# Fitting a nanobody to a helical surface

How does a protein grip a surface where greasy and polar groups sit side by side? Our target, a DUF4258 domain-containing protein from Planctomycetota, offers a largely helical patch with aromatic rings and valines set among amides and charges. A binder has to cover the hydrocarbon while compensating any polar group it takes away from water.

Here is the target: MQLFQKLKTLVFEERYVIGQHASERLEERGMMEWQAVVGLANGVLLKERLDAQPNPIIEVSQILEDGTRVKAVWSYLGNSGFAKLVTVHYFDEE

And here is our starting binder, a nanobody of 114 residues: QVQLVESGGGLVQAGGSLRLSCAASGSISSINIMGWYRQAPGKQRELVAAIATSGDTLYADSVKGRFTLSRDNAKNTVYLQMNSLKPEDTAVYYCNVRSRGRYWGQGTQVTVSS

Predicted structure:
């Protein structure tokens, strides 16, 4: 999975941003951004959407520090070359 | 607080091998990332290899097939086996742990002579 590996590389290189919506979703459960960052490296790819607009995305199953499972949406920002955490969805609710 | 103890650097002839070790102690999350970065004079620090708690690994293209990163989760220790070393691998190698924070070792010099 080339996009997944690219995004992991960018995150390891600290070339990422946390979107405001993702930050708000994390704060709702008292979760911190570092957990999402570490979780990407330990995550399982669910889907690549190379044709997503405005930027290609991946969906990754990640586990937070307290064992909570999330689906994280990360995008590749073609203009800057940075990864972006777009949002997280909690599997235990809708 | 996290402390990192690095070892294994030195001088080696091109084509030779070195093994770097980094032991982490302190308050480290059970799910983390450990790895190695390097910085040559006049260049930016670059990722060499990283390994997740799961064992999933990532290598820079310039070292794939020559370097192997492994970890011992019980000891919070990572090992970088560097084979087929080239003069271009000459740099200060820094151990890194990404947990709640981002922690760095003091660096160990690797010098590869032609």
């Amino acid at each position: 999975m080339q996009l997944f590996q690219k995004l992991k590389t960018l995150v390891f290189e600290e070339r990422y941003v946390i979107g405001q919506h993702a930050s708000e979703r994390l704060e709702e459960r008292g979760m911190m951004e570092w957990q999402a960052v570490v979780g990407l490296a330990n995550g399982v790819l669910l889907k690549e959407r190379l044709d997503a607009q405005p930027n290609p995305i991946i969906e990754v199953s990640q586990i937070l520090e307290d064992g909570t499972r999330v689906k994280a949406v990360w995008s590749y920002l073609g203009n800057s070359g940075f990864a972006k955490l777009v949002t997280v969805h909690y599997f235990d609710e809708e | 607080q996290v402390q990192l103890v690095e070892s294994g650097g030195g001088l080696v002839q091109a084509g030779g091998s070195l093994r770097l070790s980094c032991a982490a102690s302190g308050s480290i999350s059970s799910i983390n990332i450990m790895g190695w970065y390097r910085q040559a004079p006049g260049k930016q620090r670059e990722l060499v290899a990283a390994i997740a708690t799961s064992g999933d690994t990532l290598y820079a293209d310039s070292v794939k097939g020559r370097f192997t990163l492994s970890r011992d989760n019980a000891k919070n220790t990572v090992y970088l086996q560097m084979n087929s070393l080239k003069p271009e691998d000459t740099a200060v190698y820094y151990c890194n742990v990404r947990s709640r924070g981002r922690y760095w070792g003091q660096g160990t010099q690797v010098t590869v002579s032609s």

Numbering runs sequentially along each chain, with no antibody scheme. Every structure and every change in binding you will meet comes from a computational model judging predicted interfaces, and none is measured. Each candidate is made from the best design so far, the current lead, and compared with it.

## The loops around the target's Asn42, Trp34 and Phe12

We begin in CDR2 with S54Q. The binder's Ser54 hydrogen-bonds through its backbone to the target's Asn42. By the model's reckoning, this candidate is about as good a binder as the starting design, which remains the lead. Glutamine keeps the backbone bond, and its longer side chain adds no contact.

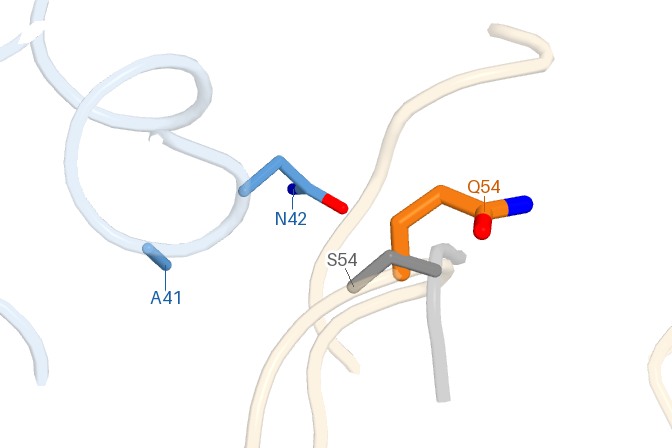
S54Q beside the target's Ala41 and Asn42, with the old side chain gray, the new one orange and target residues blue. These views use one predicted model apiece and draw its polar contacts as dashes; the description keeps to bonds found in a majority of the models.

Next we pair I31F with A50S. The binder's Ile31, in CDR1, rests against the target's Asn42, and Ala50, in CDR2, against its Phe12. With both swaps, predicted affinity stays about where it was. Ser50 still meets Phe12, while the new ring only grazes the target. Neighbouring contacts come and go, including a lost salt bridge to the target's Glu14, so gains and losses may cancel.

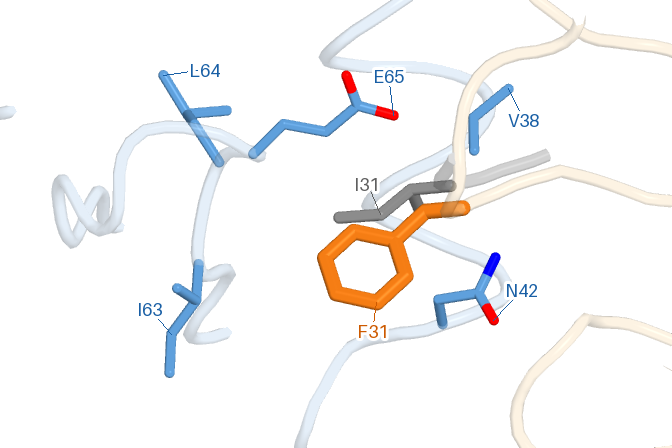
I31F among the target's Val38, Asn42, Ile63, Leu64 and Glu65.

In CDR3, R100K replaces an arginine lying against the target's Trp34. In the model, this candidate seems to bind about as strongly as the current lead. Lysine lies against the same ring, which suggests that the contact needs nothing peculiar to arginine.

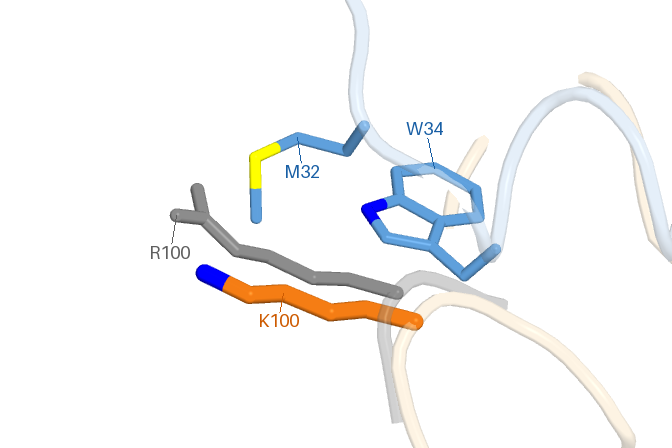
R100K with the target's Met32 and Trp34.

A50I returns to the binder alanine touching the target's Phe12. By the model's reckoning, this is a far weaker binder than the current lead. No reliable bound arrangement emerges. Since alanine and serine both fit here, a bulky, branched side chain probably crowds the ring.

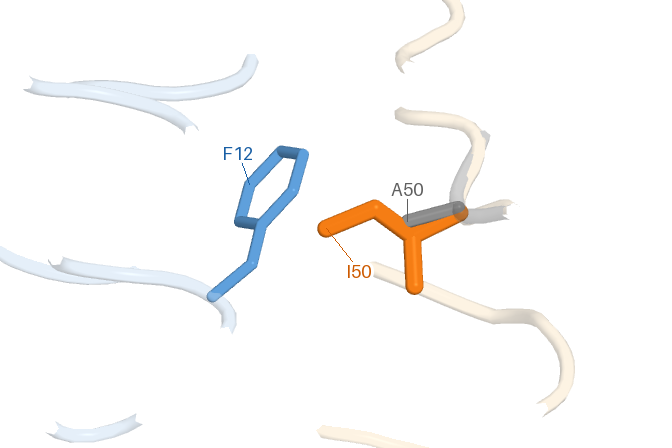
A50I laid onto the earlier design's pose, beside the target's Phe12.

S99K changes a CDR3 serine that only brushes the target's Trp34 and Val38. With this swap, computed affinity falls sharply, and the model cannot place the nanobody with confidence. A light contact need not mean spare room: lysine may be too long, or its charge unwelcome beside these hydrophobic groups.

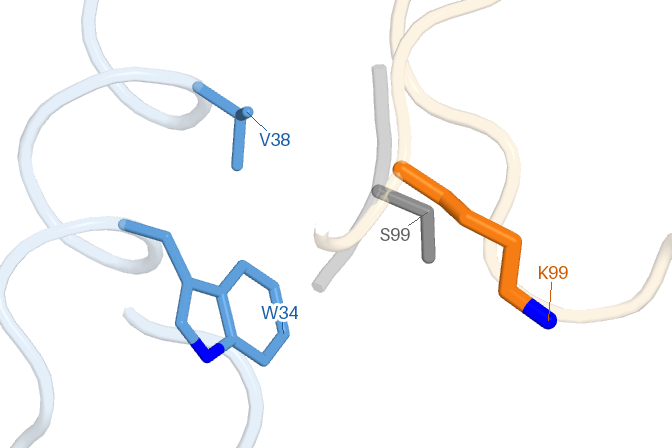
S99K with the target's Trp34 and Val38.

L58V shortens a CDR2 leucine that sits against the target's Thr9 and Phe12. The candidate seems, in prediction, to hold on about as strongly as the current lead. Valine keeps Phe12 and lets go of Thr9, so greasy contact with that threonine apparently counts for little.

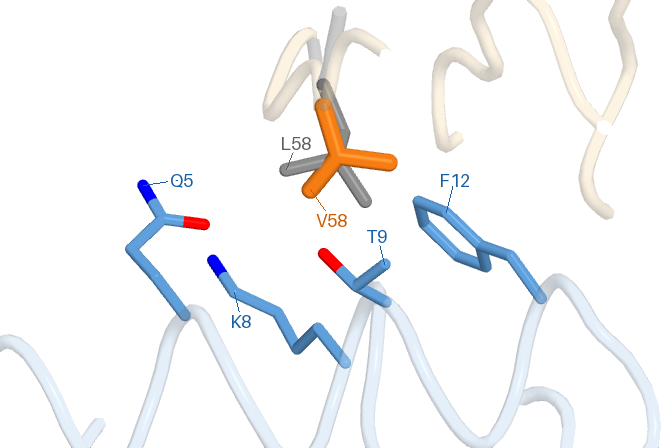
L58V near the target's Gln5, Lys8, Thr9 and Phe12.

Now consider S54N, at the serine whose backbone bonds to the target's Asn42. By the model's reckoning, this is a stronger binder, and it becomes the current lead. Asn54 keeps that bond, nestles against Asn42 and hydrogen-bonds to its backbone, although the binder's Arg102 loses a bond to the target's Phe12 backbone. In this setting, the shorter amide may line up where glutamine's does not.

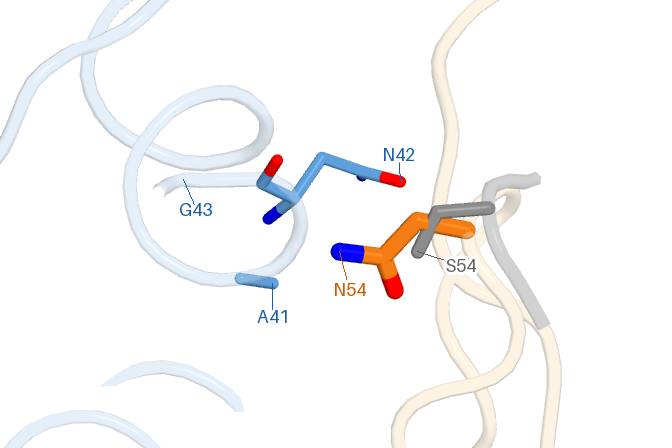
S54N beside the target's Ala41, Asn42 and Gly43.

From there we try T53N with N54R, changing neighbours that both hydrogen-bond to the target's Asn42. With this pair, predicted affinity falls. Asn53 keeps its backbone bond. Arg54 still touches Asn42 and bonds to that residue's backbone, but the bond from its own backbone is gone. That loss may matter, though we cannot separate the swaps.

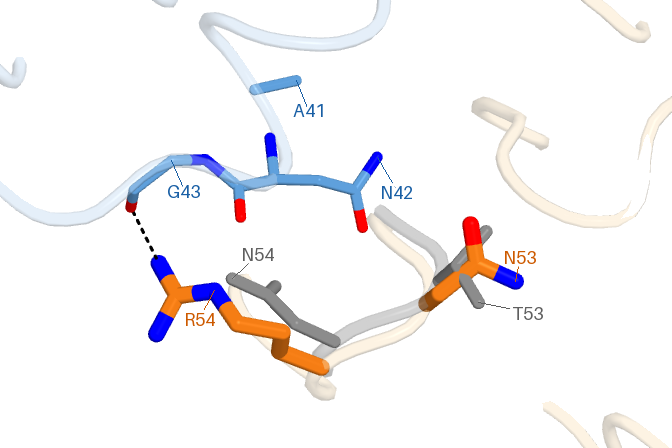
T53N and N54R with the target's Ala41, Asn42 and Gly43.

S99R revisits the serine at the edge of the target's Trp34 and Val38. It seems from the model that this candidate binds far less strongly than the current lead, and no dependable complex is found. Arginine and lysine thus agree: a long, positive side chain appears not to suit this spot, whether through size or charge.

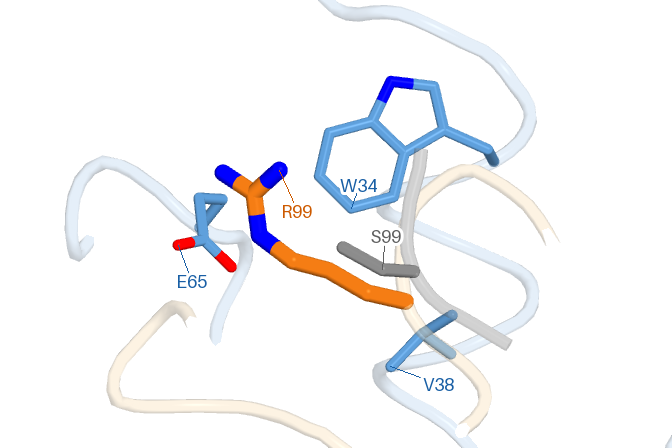
S99R near the target's Trp34, Val38 and Glu65.

Now we combine A52I and R98E. In the starting design, the binder's Ala52 sits against the target's Ala41 and Asn42, while Arg98 in CDR3 forms a salt bridge with its Glu14 and a hydrogen bond with its Tyr16. The model reckons this a much weaker binder than the current lead and gives no trustworthy pose. Isoleucine could crowd the helix, glutamate could repel Glu14, or both could be at work.

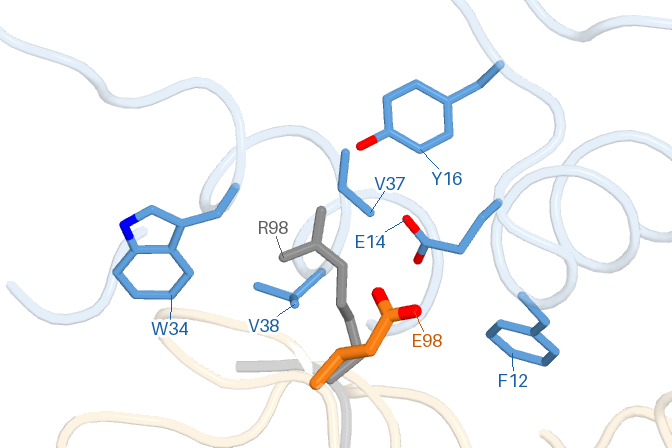
R98E laid onto the earlier design's pose, with target residues including Phe12, Glu14 and Tyr16.

T53L alters the CDR2 threonine whose backbone bonds to the target's Asn42. With leucine there, modelled affinity drops steeply. The backbone bond survives, but CDR1 contacts shift: Ile31 leaves Asn42, and Ser29 replaces Ser30 in bonding to the target's Glu65. Threonine may help position the neighbouring loop, though these contacts hardly explain so large a drop.

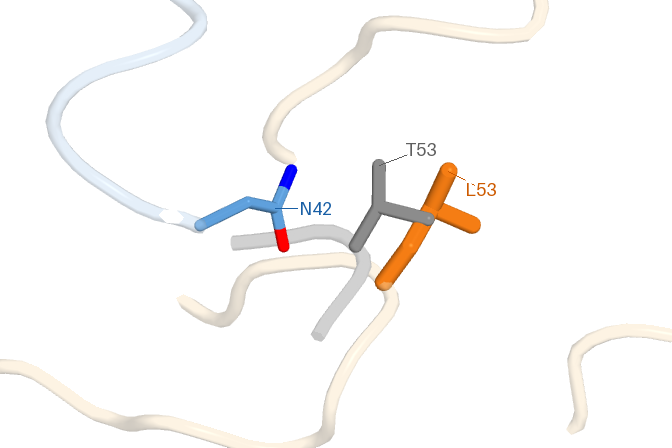
T53L beside the target's Asn42.

## The helix carrying the target's Lys8, and the Trp34 side

Our next candidate carries D56W and R98K. The binder's Asp56, in CDR2, forms a salt bridge with the target's Lys8, and Arg98 engages its Glu14 and Tyr16. It seems that this variant binds more strongly in the model, so both swaps join Asn54 in the current lead.

Trp56 lies against the target's Lys8 and Ala41 and hydrogen-bonds to its Gln5. Lys98 merely skims the target's Val37 and Val38, and the old salt bridges at both positions disappear. An indole can cover the hydrocarbon stem of a lysine while donating a hydrogen bond, which plausibly outweighs exposed charge pairs. Still, the gain belongs to the swaps together.

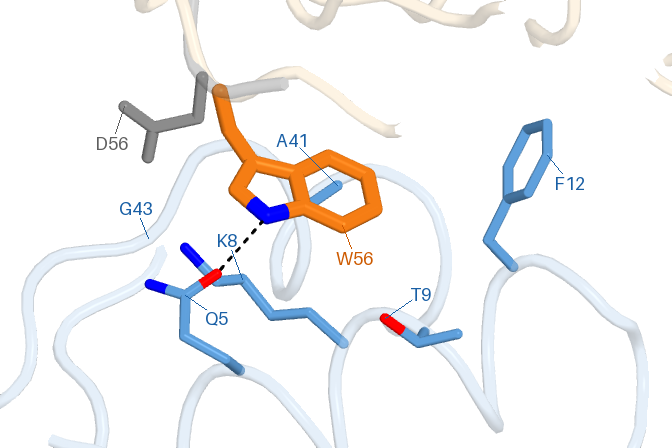
D56W among target residues including Gln5, Lys8, Thr9 and Ala41.

W56M changes only that tryptophan, with its contacts to the target's Gln5, Lys8 and Ala41. By the model's reckoning, the result is a weaker binder than the current lead. Methionine scarcely reaches Lys8 and Ala41 and makes no bond to Gln5, while the binder's Leu58 loses its packing. Hydrophobicity alone seems insufficient here, and the broad ring with its NH probably matters.

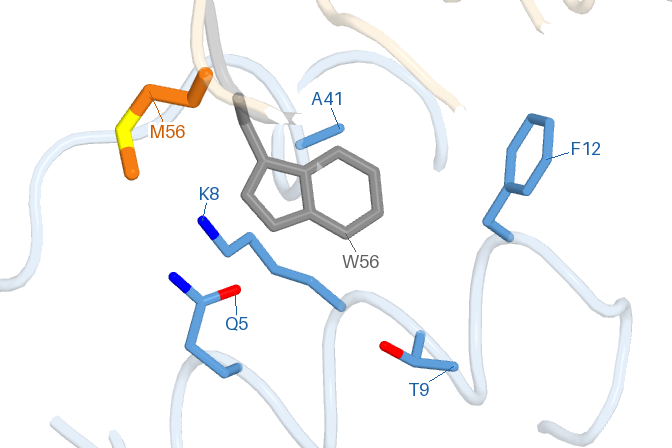
W56M with the target's Gln5, Lys8, Thr9, Phe12 and Ala41.

Over in CDR1, S29G removes a side chain that touches the target's Trp34. With glycine, predicted affinity is essentially unchanged. Gly29 makes only glancing contact with the target's Glu65, but the backbone of the binder's Ile31 gains a hydrogen bond to that glutamate, perhaps making up the difference.

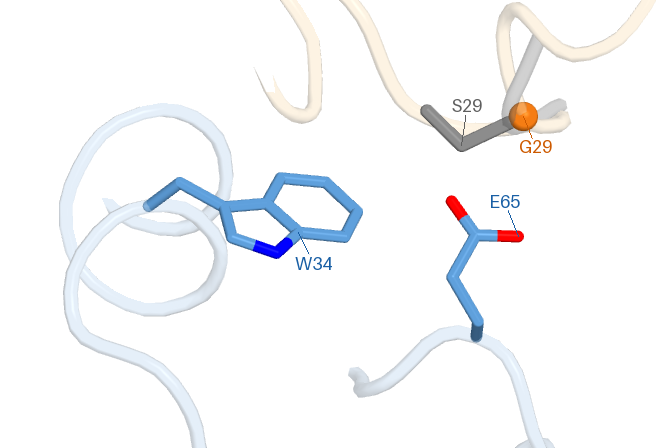
S29G near the target's Trp34 and Glu65.

Then come N54G and R100S, trimming the asparagine bonded to the target's Asn42 and the arginine on its Trp34. This candidate seems to bind about as strongly as the current lead, according to the model. Gly54 keeps the backbone bond, Ser100 still meets Trp34, and Trp56 gains contact with the target's Phe12. So the Asn54 side chain is dispensable in this combination, possibly because other changes compensate.

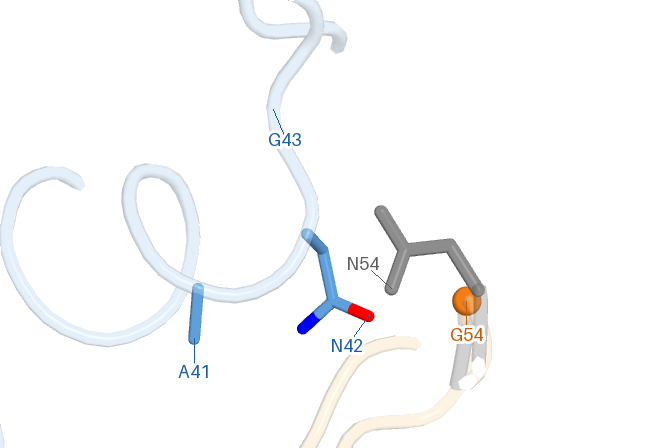
N54G beside the target's Ala41, Asn42 and Gly43.

N54S with W56V restores the original serine opposite the target's Asn42 and replaces the tryptophan spanning its Gln5, Lys8 and Ala41. The model reckons this a far weaker binder than the current lead and cannot settle on how it docks. Valine probably cannot cover what tryptophan does, which fits the methionine result, but losing Asn54 may contribute too.

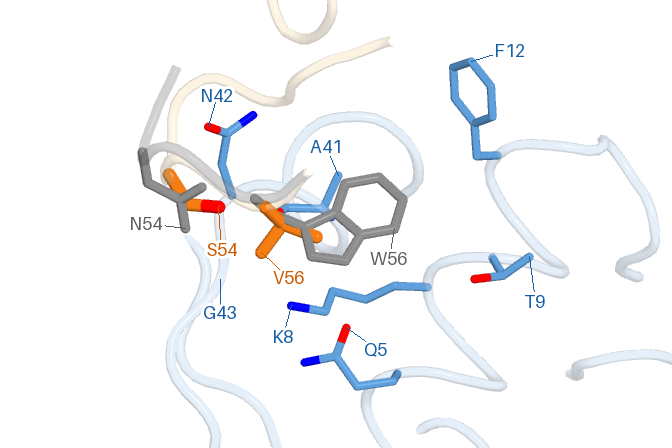
N54S and W56V laid onto the earlier design's pose, with target residues including Gln5, Lys8, Ala41 and Asn42.

## Around the target's Thr9, Glu65 and Val38

L58T takes us back to the leucine resting on the target's Thr9 and Phe12. With threonine, predicted affinity rises, and this candidate becomes the current lead. Thr58 hydrogen-bonds to Thr9, while the binder's Ile31, Leu47 and Trp56 gain packing against the target's Val38, Glu13 and Gln5, respectively. Recall that valine, of nearly the same shape, makes no difference in an earlier background. That points to the hydroxyl as the likely advantage.

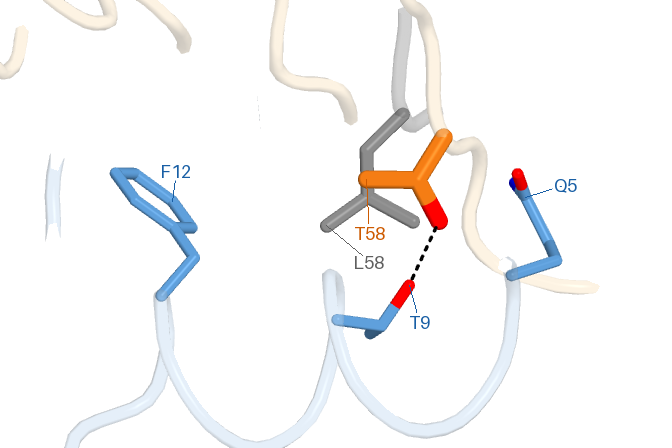
L58T with the target's Gln5, Thr9 and Phe12.

R100N replaces an arginine that now both leans on the target's Trp34 and forms a salt bridge with its Glu65. In prediction, the variant seems to bind about as strongly as the current lead. Asparagine keeps the ring contact without the salt bridge, suggesting that this charge pair adds little.

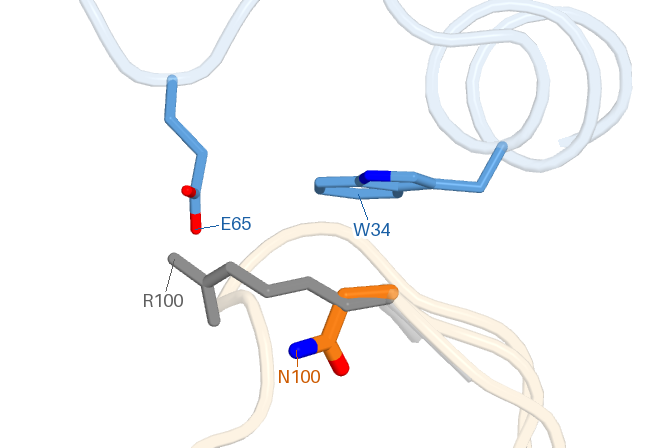
R100N near the target's Trp34 and Glu65.

N32P puts proline into CDR1, where the backbone of Asn32 bonds to the target's Asn42. By the model's reckoning, this is a weaker binder than the current lead. Proline keeps the bond and touches the target's Val38, but the binder's Ser29 comes off Trp34, and its Ile31 off Val38 and Asn42. Proline's restricted backbone probably reshapes the loop at its neighbours' expense.

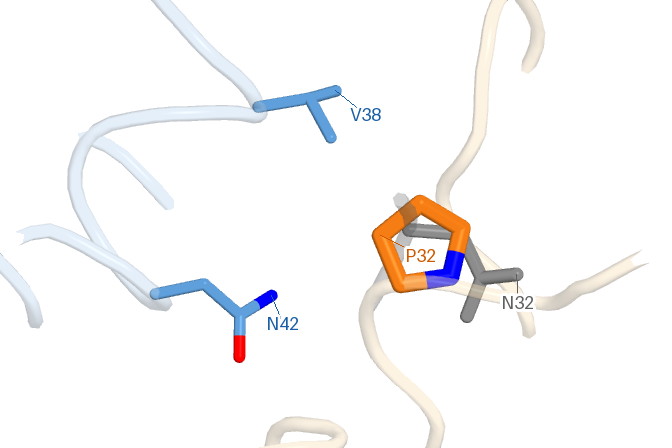
N32P beside the target's Val38 and Asn42.

## The whole interface

The best design overall carries S54N, D56W, L58T and R98K, and it is predicted to bind far more strongly than our starting nanobody, with a confidently modelled interface.

Here is its sequence: QVQLVESGGGLVQAGGSLRLSCAASGSISSINIMGWYRQAPGKQRELVAAIATNGWTTYADSVKGRFTLSRDNAKNTVYLQMNSLKPEDTAVYYCNVKSRGRYWGQGTQVTVSS

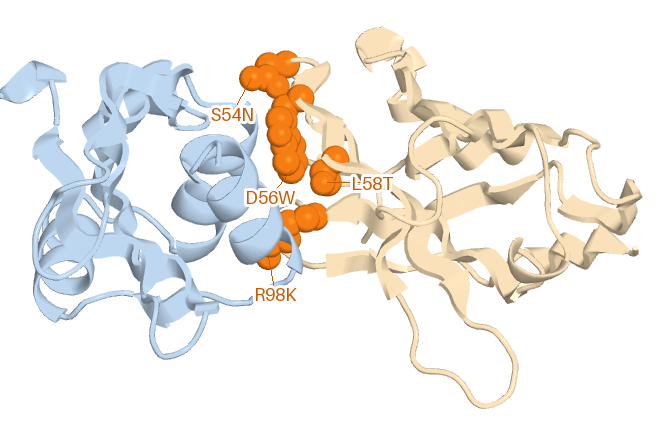
The final complex, with the target pale blue, the binder pale orange and the side chains that differ from the start as orange spheres.

So what does this target want? The predictions favor surrounding its Phe12 with binder residues such as Ile33, Tyr37, Leu47 and Ala50, and holding its Asn42 through the backbones of binder positions 32, 53 and 54. In CDR2 they favor threonine at 53, a broad ring that can donate a hydrogen bond at 56, and a small hydroxyl-bearing side chain at 58, facing the target's Thr9. Asparagine at 54 is useful, though apparently not essential.

In CDR3, the binder's Arg102 pairs with the target's Glu14, lysine serves at 98 alongside Trp56, and position 100 accepts several side chains against the target's Trp34. The predictions argue against bulk at binder position 50, leucine at 53, methionine at 56, long positive side chains at 99 and proline at 32. They also disfavor isoleucine at 52 combined with glutamate at 98, although neither is tested alone.